Designing a minibinder against a GIY-YIG nuclease family protein

A phenylalanine on one helix of the target, a GIY-YIG nuclease family protein from Eubacteriales, marks this site, forming a hydrophobic patch with a nearby leucine and isoleucine. From there the surface runs past small polar and acidic residues to the N-terminal helix.

Target sequence: MDKEKKKALRAQYDQRKPDMGIVCWQNGEKMWIAVSKDAKSDYNSSLFQLQLGIWPNREMQKAFTDNPDSFQWSLLKKLDYKERDEEHSDDLEFLYMMCMDEYPDAQQMRPGKR

Starting minibinder, 68 residues: ESEVTEEEIEELLELWEEFGYYFGGIEYELTREKVEGLPAETVRNGIDWFTYDVYPAELIAEEEEEEN

A model of the two together, with the target as the first chain:
């Protein structure tokens, strides 16, 4: 990849203002939630891995493989932030705990990680 | 376009060879046969994700290391 294309890709990436917050894959009554700094990116990543059969959450992968059409994506809570490159981890962790309080049956989307 | 092209299949396989380790675990290898069986939208979303999200994030990480 040449220098001009790398510079263009970097500039496009820097100009993005992604949605941050708590994202959810839902299969009927089952919910898996995660912290996300880029909801669209995490949607594409998780859906791609689920469709490949390689998503690390084995229960979630089995549920998806059994009935992929039942899976619905949502942004449960959106973080309203000013600058993308500031530290958001504490605010996102707080929103995650709020979601777990509101949806006590929700499970962690990523194994060992919020 | 509803059908994945040969060029898109090859592009995804190339990106997976470079970046797939981070996502498929140590033992998974994405094959051409597997990619040919994927929906075209999945292939295109994967290409876009690697190209516009994963790769720029790696460039940023490299720049930060060079500044140290």
């Amino acid at each position: 990849m040449d220098k001009e294309k790398k510079k263009a890709l970097r500039a496009q990436y820097d100009q993005r203002k992604p949605d941050m917050g708590i994202v959810c894959w839902q299969n009927g009554e089952k919910m898996w939630i995660a912290v996300s700094k880029d909801a669209k990116s995490d949607y594409n990543s998780s859906l791609f891995q689920l469709q490949l059969g390689i998503w690390p959450n084995r229960e979630m992968q089995k549920a998806f493989t059994d009935n992929p059409d039942s899976f619905q994506w949502s942004l449960l809570k959106k973080l309203d932030y000013k600058e993308r490159d500031e530290e958001h981890s504490d605010d996102l962790e707080f929103l995650y705990m709020m979601c777990m309080d509101e949806y006590p049956d929700a499970q962690q989307m990523r194994p060992g990680k919020r | 376009e509803s059908e994945v092209t040969e060029e898109e299949i090859e592009e995804l396989l190339e990106l997976w060879e470079e970046f797939g380790y981070y996502f498929g675990g140590i033992e998974y290898e994405l094959t051409r046969e597997k990619v040919e069986g994927l929906p075209a939208e999945t292939v295109r979303n994967g290409i876009d994700w690697f190209t516009y999200d994963v790769y720029p994030a790696e460039l940023i990480a490299e720049e930060e290391e060079e500044e140290n």

All structures and binding effects here come from computation, and none is measured. At the start, the binder gathers several side chains around target F48, L52 and I54, while its third helix passes target S41 to reach L9, R10 and Y13. Each design is made from the best one so far, the template, and replaces it only if the modelled interface improves. Substitutions always refer to the binder.

L30->P changes a loop leucine that only grazes target L52. The substitution is computed to be unfavorable. No reliable pose emerges, perhaps because proline restricts a loop that positions other interface residues.

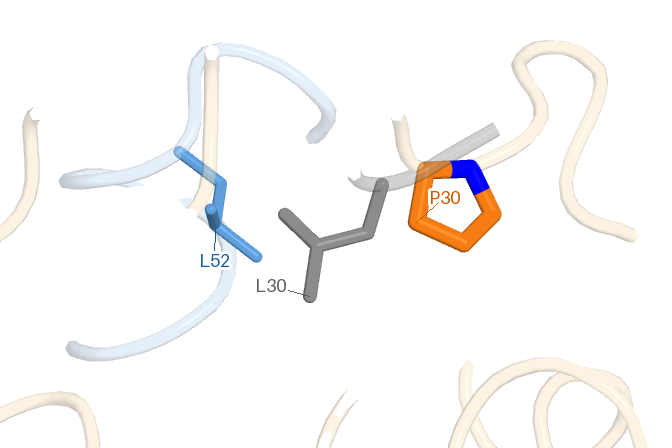
L30->P beside target L52, with the old side chain in gray, the new one in orange and the target in blue. Throughout, dashed lines are the polar contacts of just the one model drawn; the text follows the consensus of the predictions, so the two can differ.

Y28->I replaces a loop tyrosine lying against target I54. The modelled interface is essentially unchanged. Isoleucine keeps that contact, suggesting that the ring is dispensable. Elsewhere, binder F50 meets target F48, and binder T42 loses its hydrogen bond to target Q51.

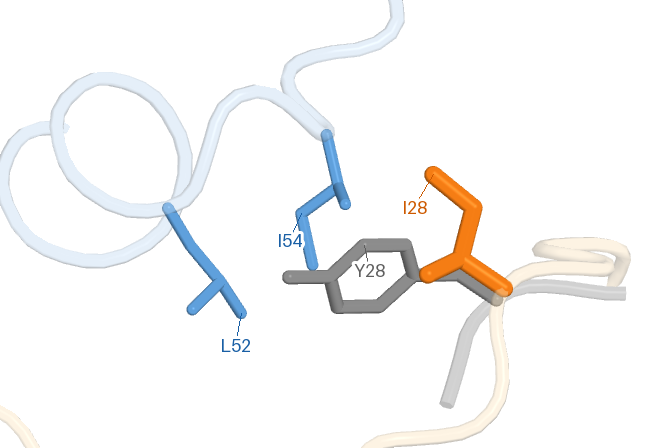
Y28->I with target L52 and I54.

N45->Q and Y55->W come together in the third helix, where the asparagine brushes target N44 and the tyrosine rests on target M1, K6 and L9. The modelled interface deteriorates. The binder can no longer be placed with confidence; the larger ring may fit poorly, but either substitution could be responsible.

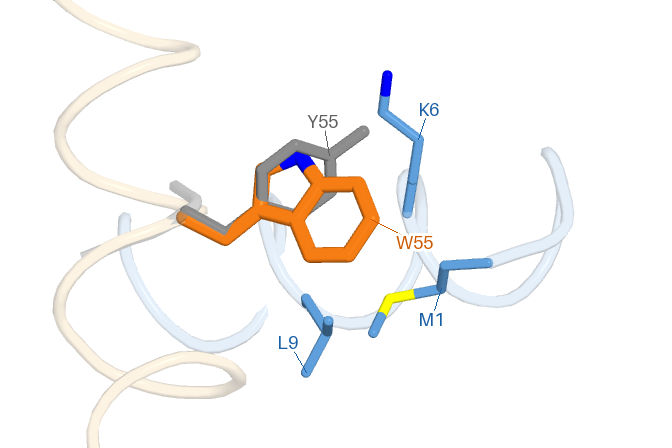
Y55->W with target M1, K6 and L9.

K34->R exchanges a second-helix lysine that lies along target L52 and hydrogen-bonds to its backbone. The computed effect is neutral. Arginine, also a long hydrogen-bond donor, reproduces both interactions, although binder L59 leaves target K6.

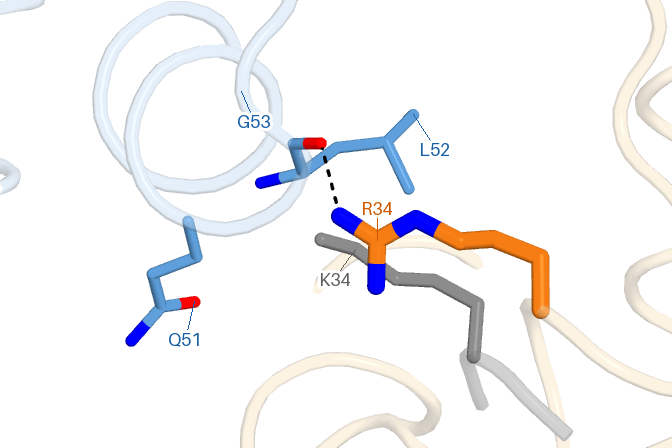
K34->R with target Q51, L52 and G53.

L30->Y is paired with D53->E. The leucine lightly touches target L52, and the third-helix aspartate hydrogen-bonds to target S41 near the like charge of target D38. This design is computed to be unfavorable, and its pose is uncertain. Extra bulk in the loop or a longer acid near that charge could be at fault.

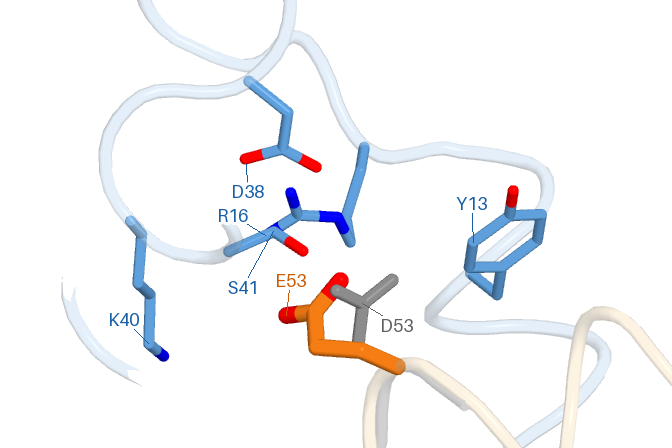
D53->E with target Y13, R16, D38, K40 and S41.

D53->Q alone removes the charge from that same aspartate beside target S41 and D38. The modelled interface holds level. Glutamine still touches the serine but loses the hydrogen bond, which may offset any relief from repulsion.

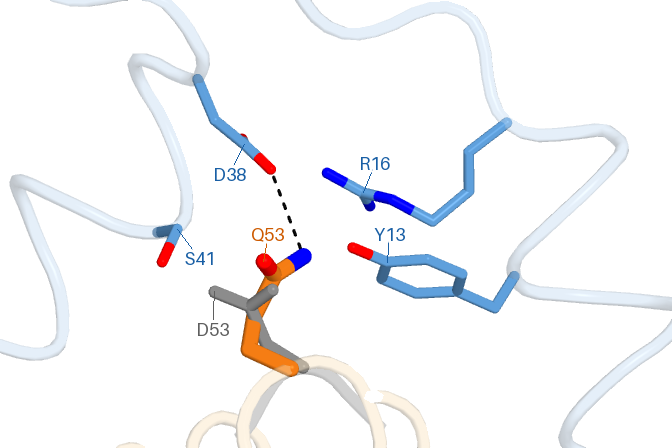
D53->Q with target Y13, R16, D38 and S41.

K34->F and T42->V make two polar residues hydrophobic: the lysine bonded to the backbone of target L52, and a third-helix threonine that touches target F48 and hydrogen-bonds to target Q51. The pair is computed to be unfavorable, with no dependable pose. Neither new side chain can make those hydrogen bonds, a plausible cost that cannot be divided between them.

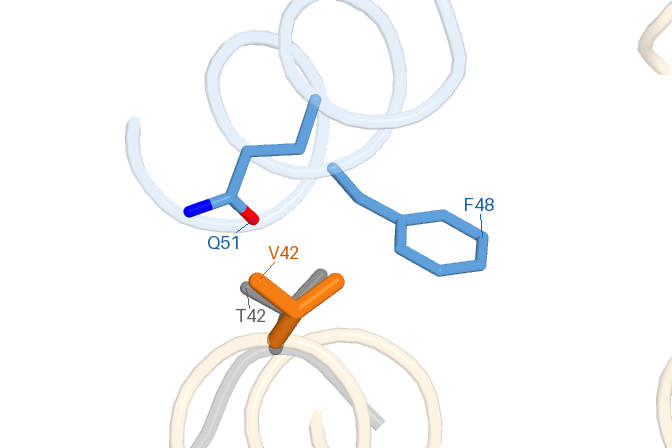
T42->V with target F48 and Q51.

Y28->M and G46->V alter the tyrosine on target I54 and a third-helix glycine that scarcely reaches target F48. The computed result is about the same as the template's. Methionine spans target L52 and I54, valine meets F48, and binder I26 and L38 add contacts, while binder W16 leaves target L52. More contact with this patch does not automatically help.

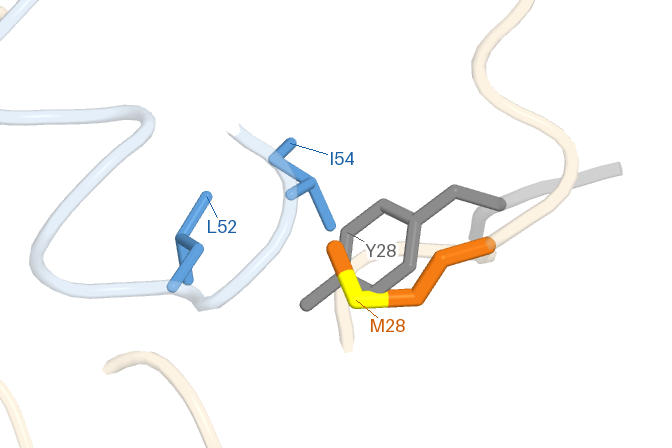
Y28->M with target L52 and I54.

L30->F and L38->V enlarge the leucine at the edge of target L52 and shorten another loop leucine seated against it. The modelled interface deteriorates, leaving no trustworthy pose. Every design that replaces binder L30 has fared poorly, which hints that leucine suits the loop, though only proline is tested alone.

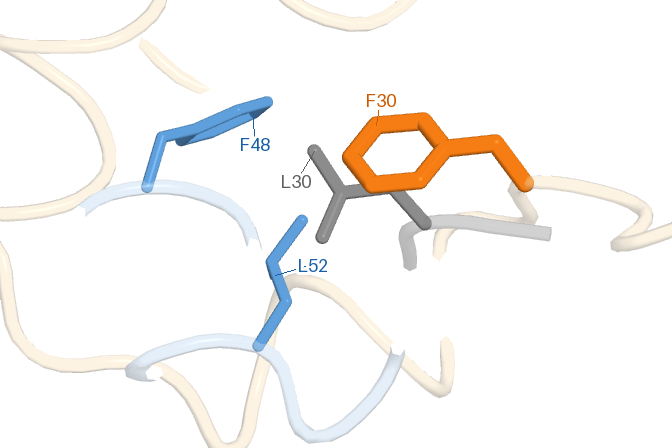
L30->F with target F48 and L52.

N45->L and T51->D change the asparagine near target N44 and a third-helix threonine resting on target L9. Together they are computed to make little difference. Leucine reaches target N44 and L47, aspartate finds no lasting partner, and binder Y52 moves from target L9 and Q12 to R16. Gains and losses may cancel.

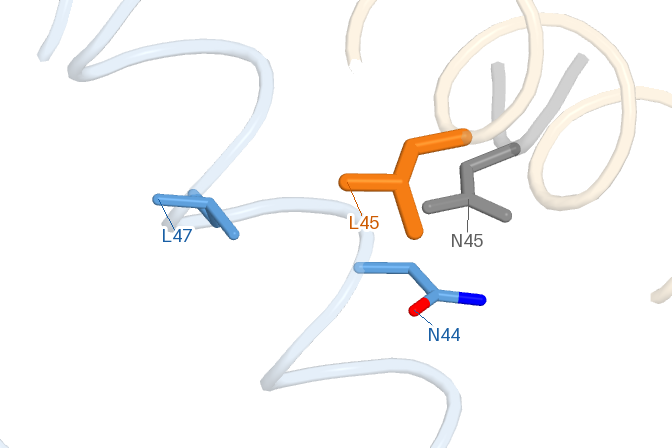
N45->L with target N44 and L47.

E63->D shortens a third-helix acid that forms a salt bridge with target R10. The modelled interface is much as before. The bridge survives, so either length seems adequate, and binder N45 gains a hydrogen bond to the backbone of target N44. The starting sequence remains the template.

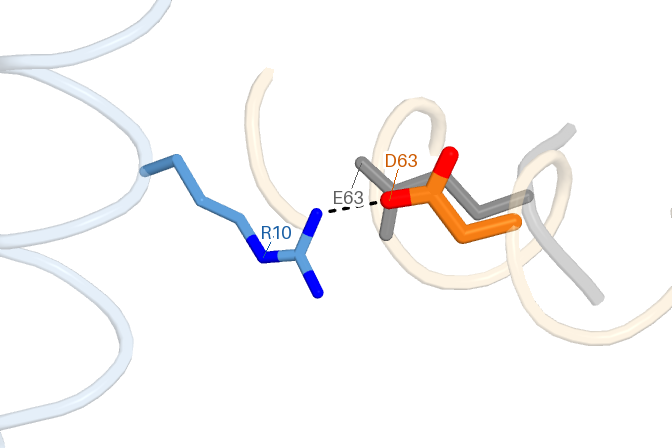
E63->D with target R10.

W49->G and Y52->W move a tryptophan about one turn along the third helix. The old tryptophan hydrogen-bonds to target S41 and covers S45 and F48, while the tyrosine touches target L9 and Q12. The modelled interface improves, and this design becomes the template. The pose shifts: binder G49 bonds to target S41 through its backbone, and binder W52 spreads across target L9, Q12, Y13 and R16. Binder E11 gains a salt bridge with target K5, and binder L38 reaches target F48 as binder W16 leaves both F48 and L52. Glycine may let the helix approach more closely while the broad indole fills the neighboring surface, but this design cannot separate the two effects.

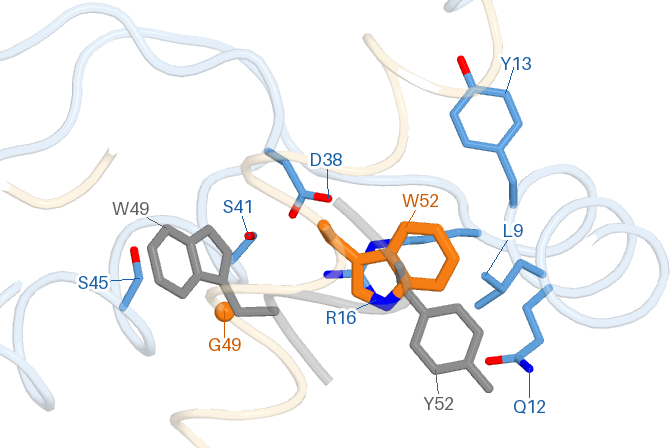
Y52->W and W49->G, with the old binder laid onto the new pose, beside target L9, Q12, Y13, R16, S41 and S45.

W52->L puts a smaller side chain in place of the indole spanning target L9, Q12, Y13 and R16. It is computed to be unfavorable, so tryptophan stays. Of those partners leucine keeps only R16, turning instead toward target K40 and S41. It probably lacks the area to cover the target's N-terminal helix, which supports a contribution from the tryptophan itself.

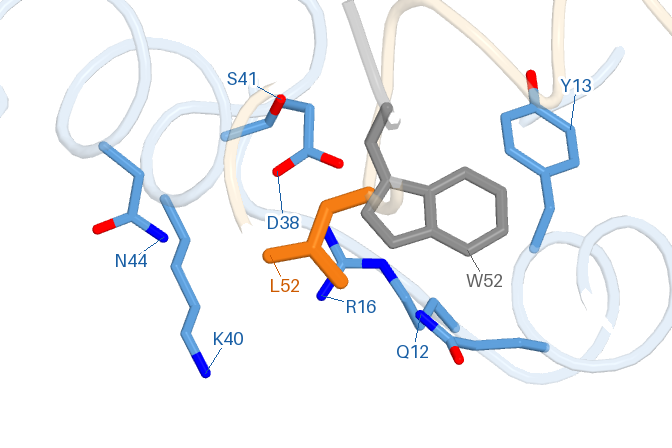
W52->L with target Q12, Y13, R16, K40 and S41.

D53->M replaces an aspartate that, in the shifted pose, hydrogen-bonds to target S41 and S45 and sits close to target D42. The substitution is computed to be favorable and is carried forward. Only the backbone hydrogen bond to S41 remains. Relief of charge repulsion is a likely contributor, but glutamine also removed the charge without benefit, so the new pose or methionine's nonpolar character may matter too.

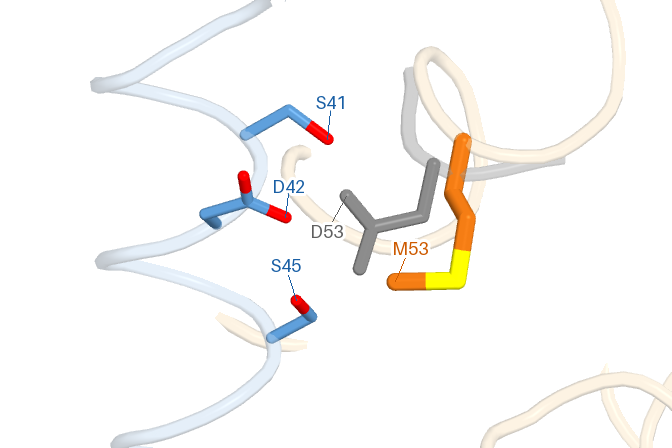
D53->M with target S41, D42 and S45.

L12->I and W16->F change two first-helix residues, which contact target F48 and I54 respectively. The modelled interface improves, and both enter the template. Each keeps its partner, binder L30 now reaches target F48, and binder M53 trades its backbone hydrogen bond for contact with target S41 and D42. The reshaped side chains may let the hydrophobic cluster settle better, though neither can be credited alone.

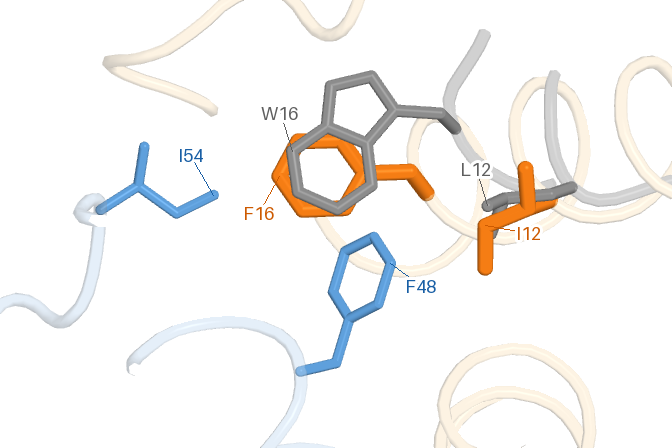
W16->F and L12->I with target F48 and I54.

L38->W and T51->I enlarge the loop leucine lying on target F48 and L52, and the threonine that now only skims target L9. The modelled interface deteriorates sharply, and the template stands. No convincing pose remains. Tryptophan may overcrowd the patch, although the isoleucine could also contribute.

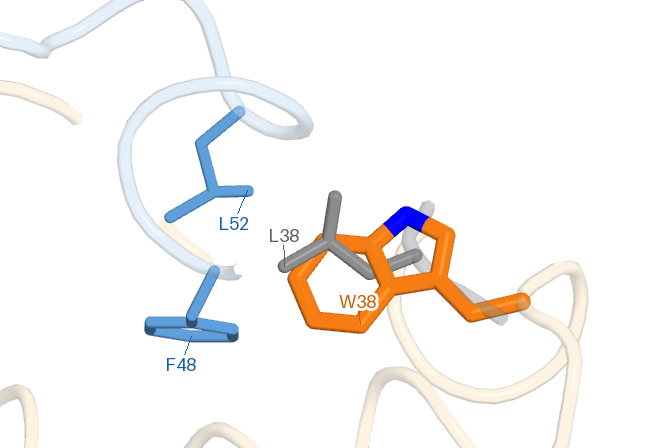
L38->W with target F48 and L52.

E11->Q neutralizes the first-helix glutamate paired with target K5. This is computed to be favorable, and the template takes it on. Glutamine has no persistent target contact. Binder F19 gains target Q49, while binder M53 loses target S41 and D42, and binder L59 loses target R10. These contacts do not explain why giving up a salt bridge helps.

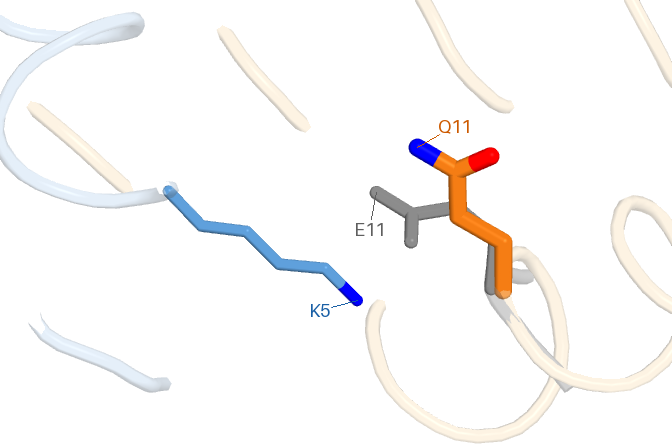
E11->Q with target K5.

Y55->L removes an aromatic ring that now lies across target L9, R10 and Y13. The substitution is computed to be strongly unfavorable and is not kept. Leucine holds only target L9, which binder W52 no longer touches, and binder F19 leaves target Q49. New contacts farther along the helix, including a salt bridge from binder E63 to target R10, do not compensate. The tyrosine probably both covers this surface and supports the neighboring tryptophan.

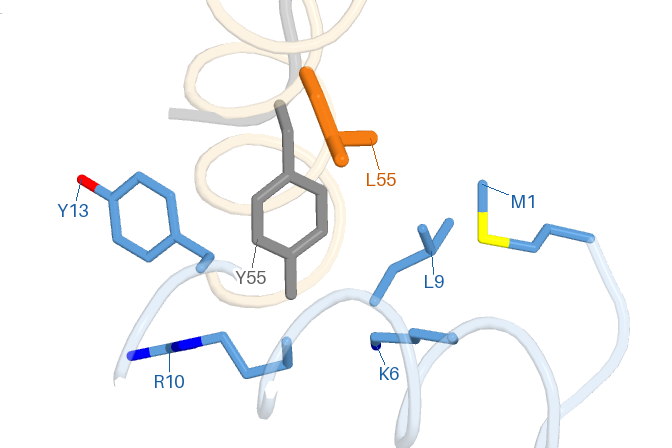
Y55->L with target M1, K6, L9, R10 and Y13.

The best design overall carries E11->Q, L12->I, W16->F, W49->G, Y52->W and D53->M. Its modelled interface is greatly improved over the start, and its pose is predicted with confidence.

Final sequence: ESEVTEEEIEQILELFEEFGYYFGGIEYELTREKVEGLPAETVRNGIDGFTWMVYPAELIAEEEEEEN

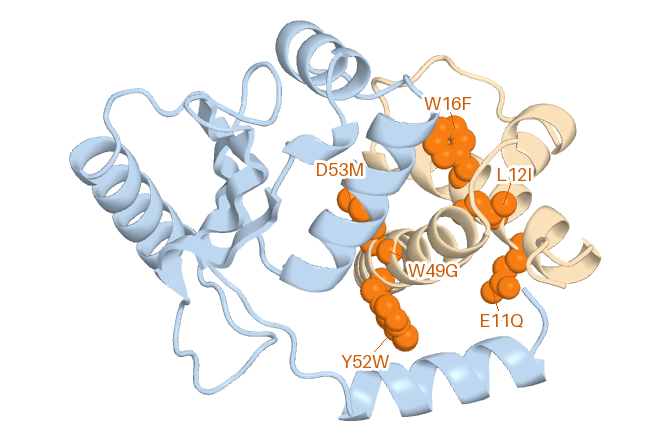
The final complex, with the target in pale blue, the binder in pale orange and the side chains that differ from the start as orange spheres.

Against this target, the predictions favor broad aromatic side chains at binder positions 52 and 55, where tryptophan and tyrosine together cover target L9, R10, Q12, Y13 and R16. Leucine is a poor replacement at either. Opposite target S41, they favor glycine at 49, tested only alongside the change at 52, and methionine over aspartate at 53, near the target's own acids.

Around target F48, L52 and I54, the predictions favor a hydrophobic cluster of binder I12, F16, Y28, L30, L38 and F50, with some freedom at 28. Binder K34, for which arginine also serves, and T42 form its polar rim. The changes to avoid are proline at 30 and, on the weaker evidence of paired substitutions, aromatics at 30, resizing 38 or making that rim wholly hydrophobic. A salt bridge is no guarantee of better predicted binding, since position 11 does better as a neutral glutamine.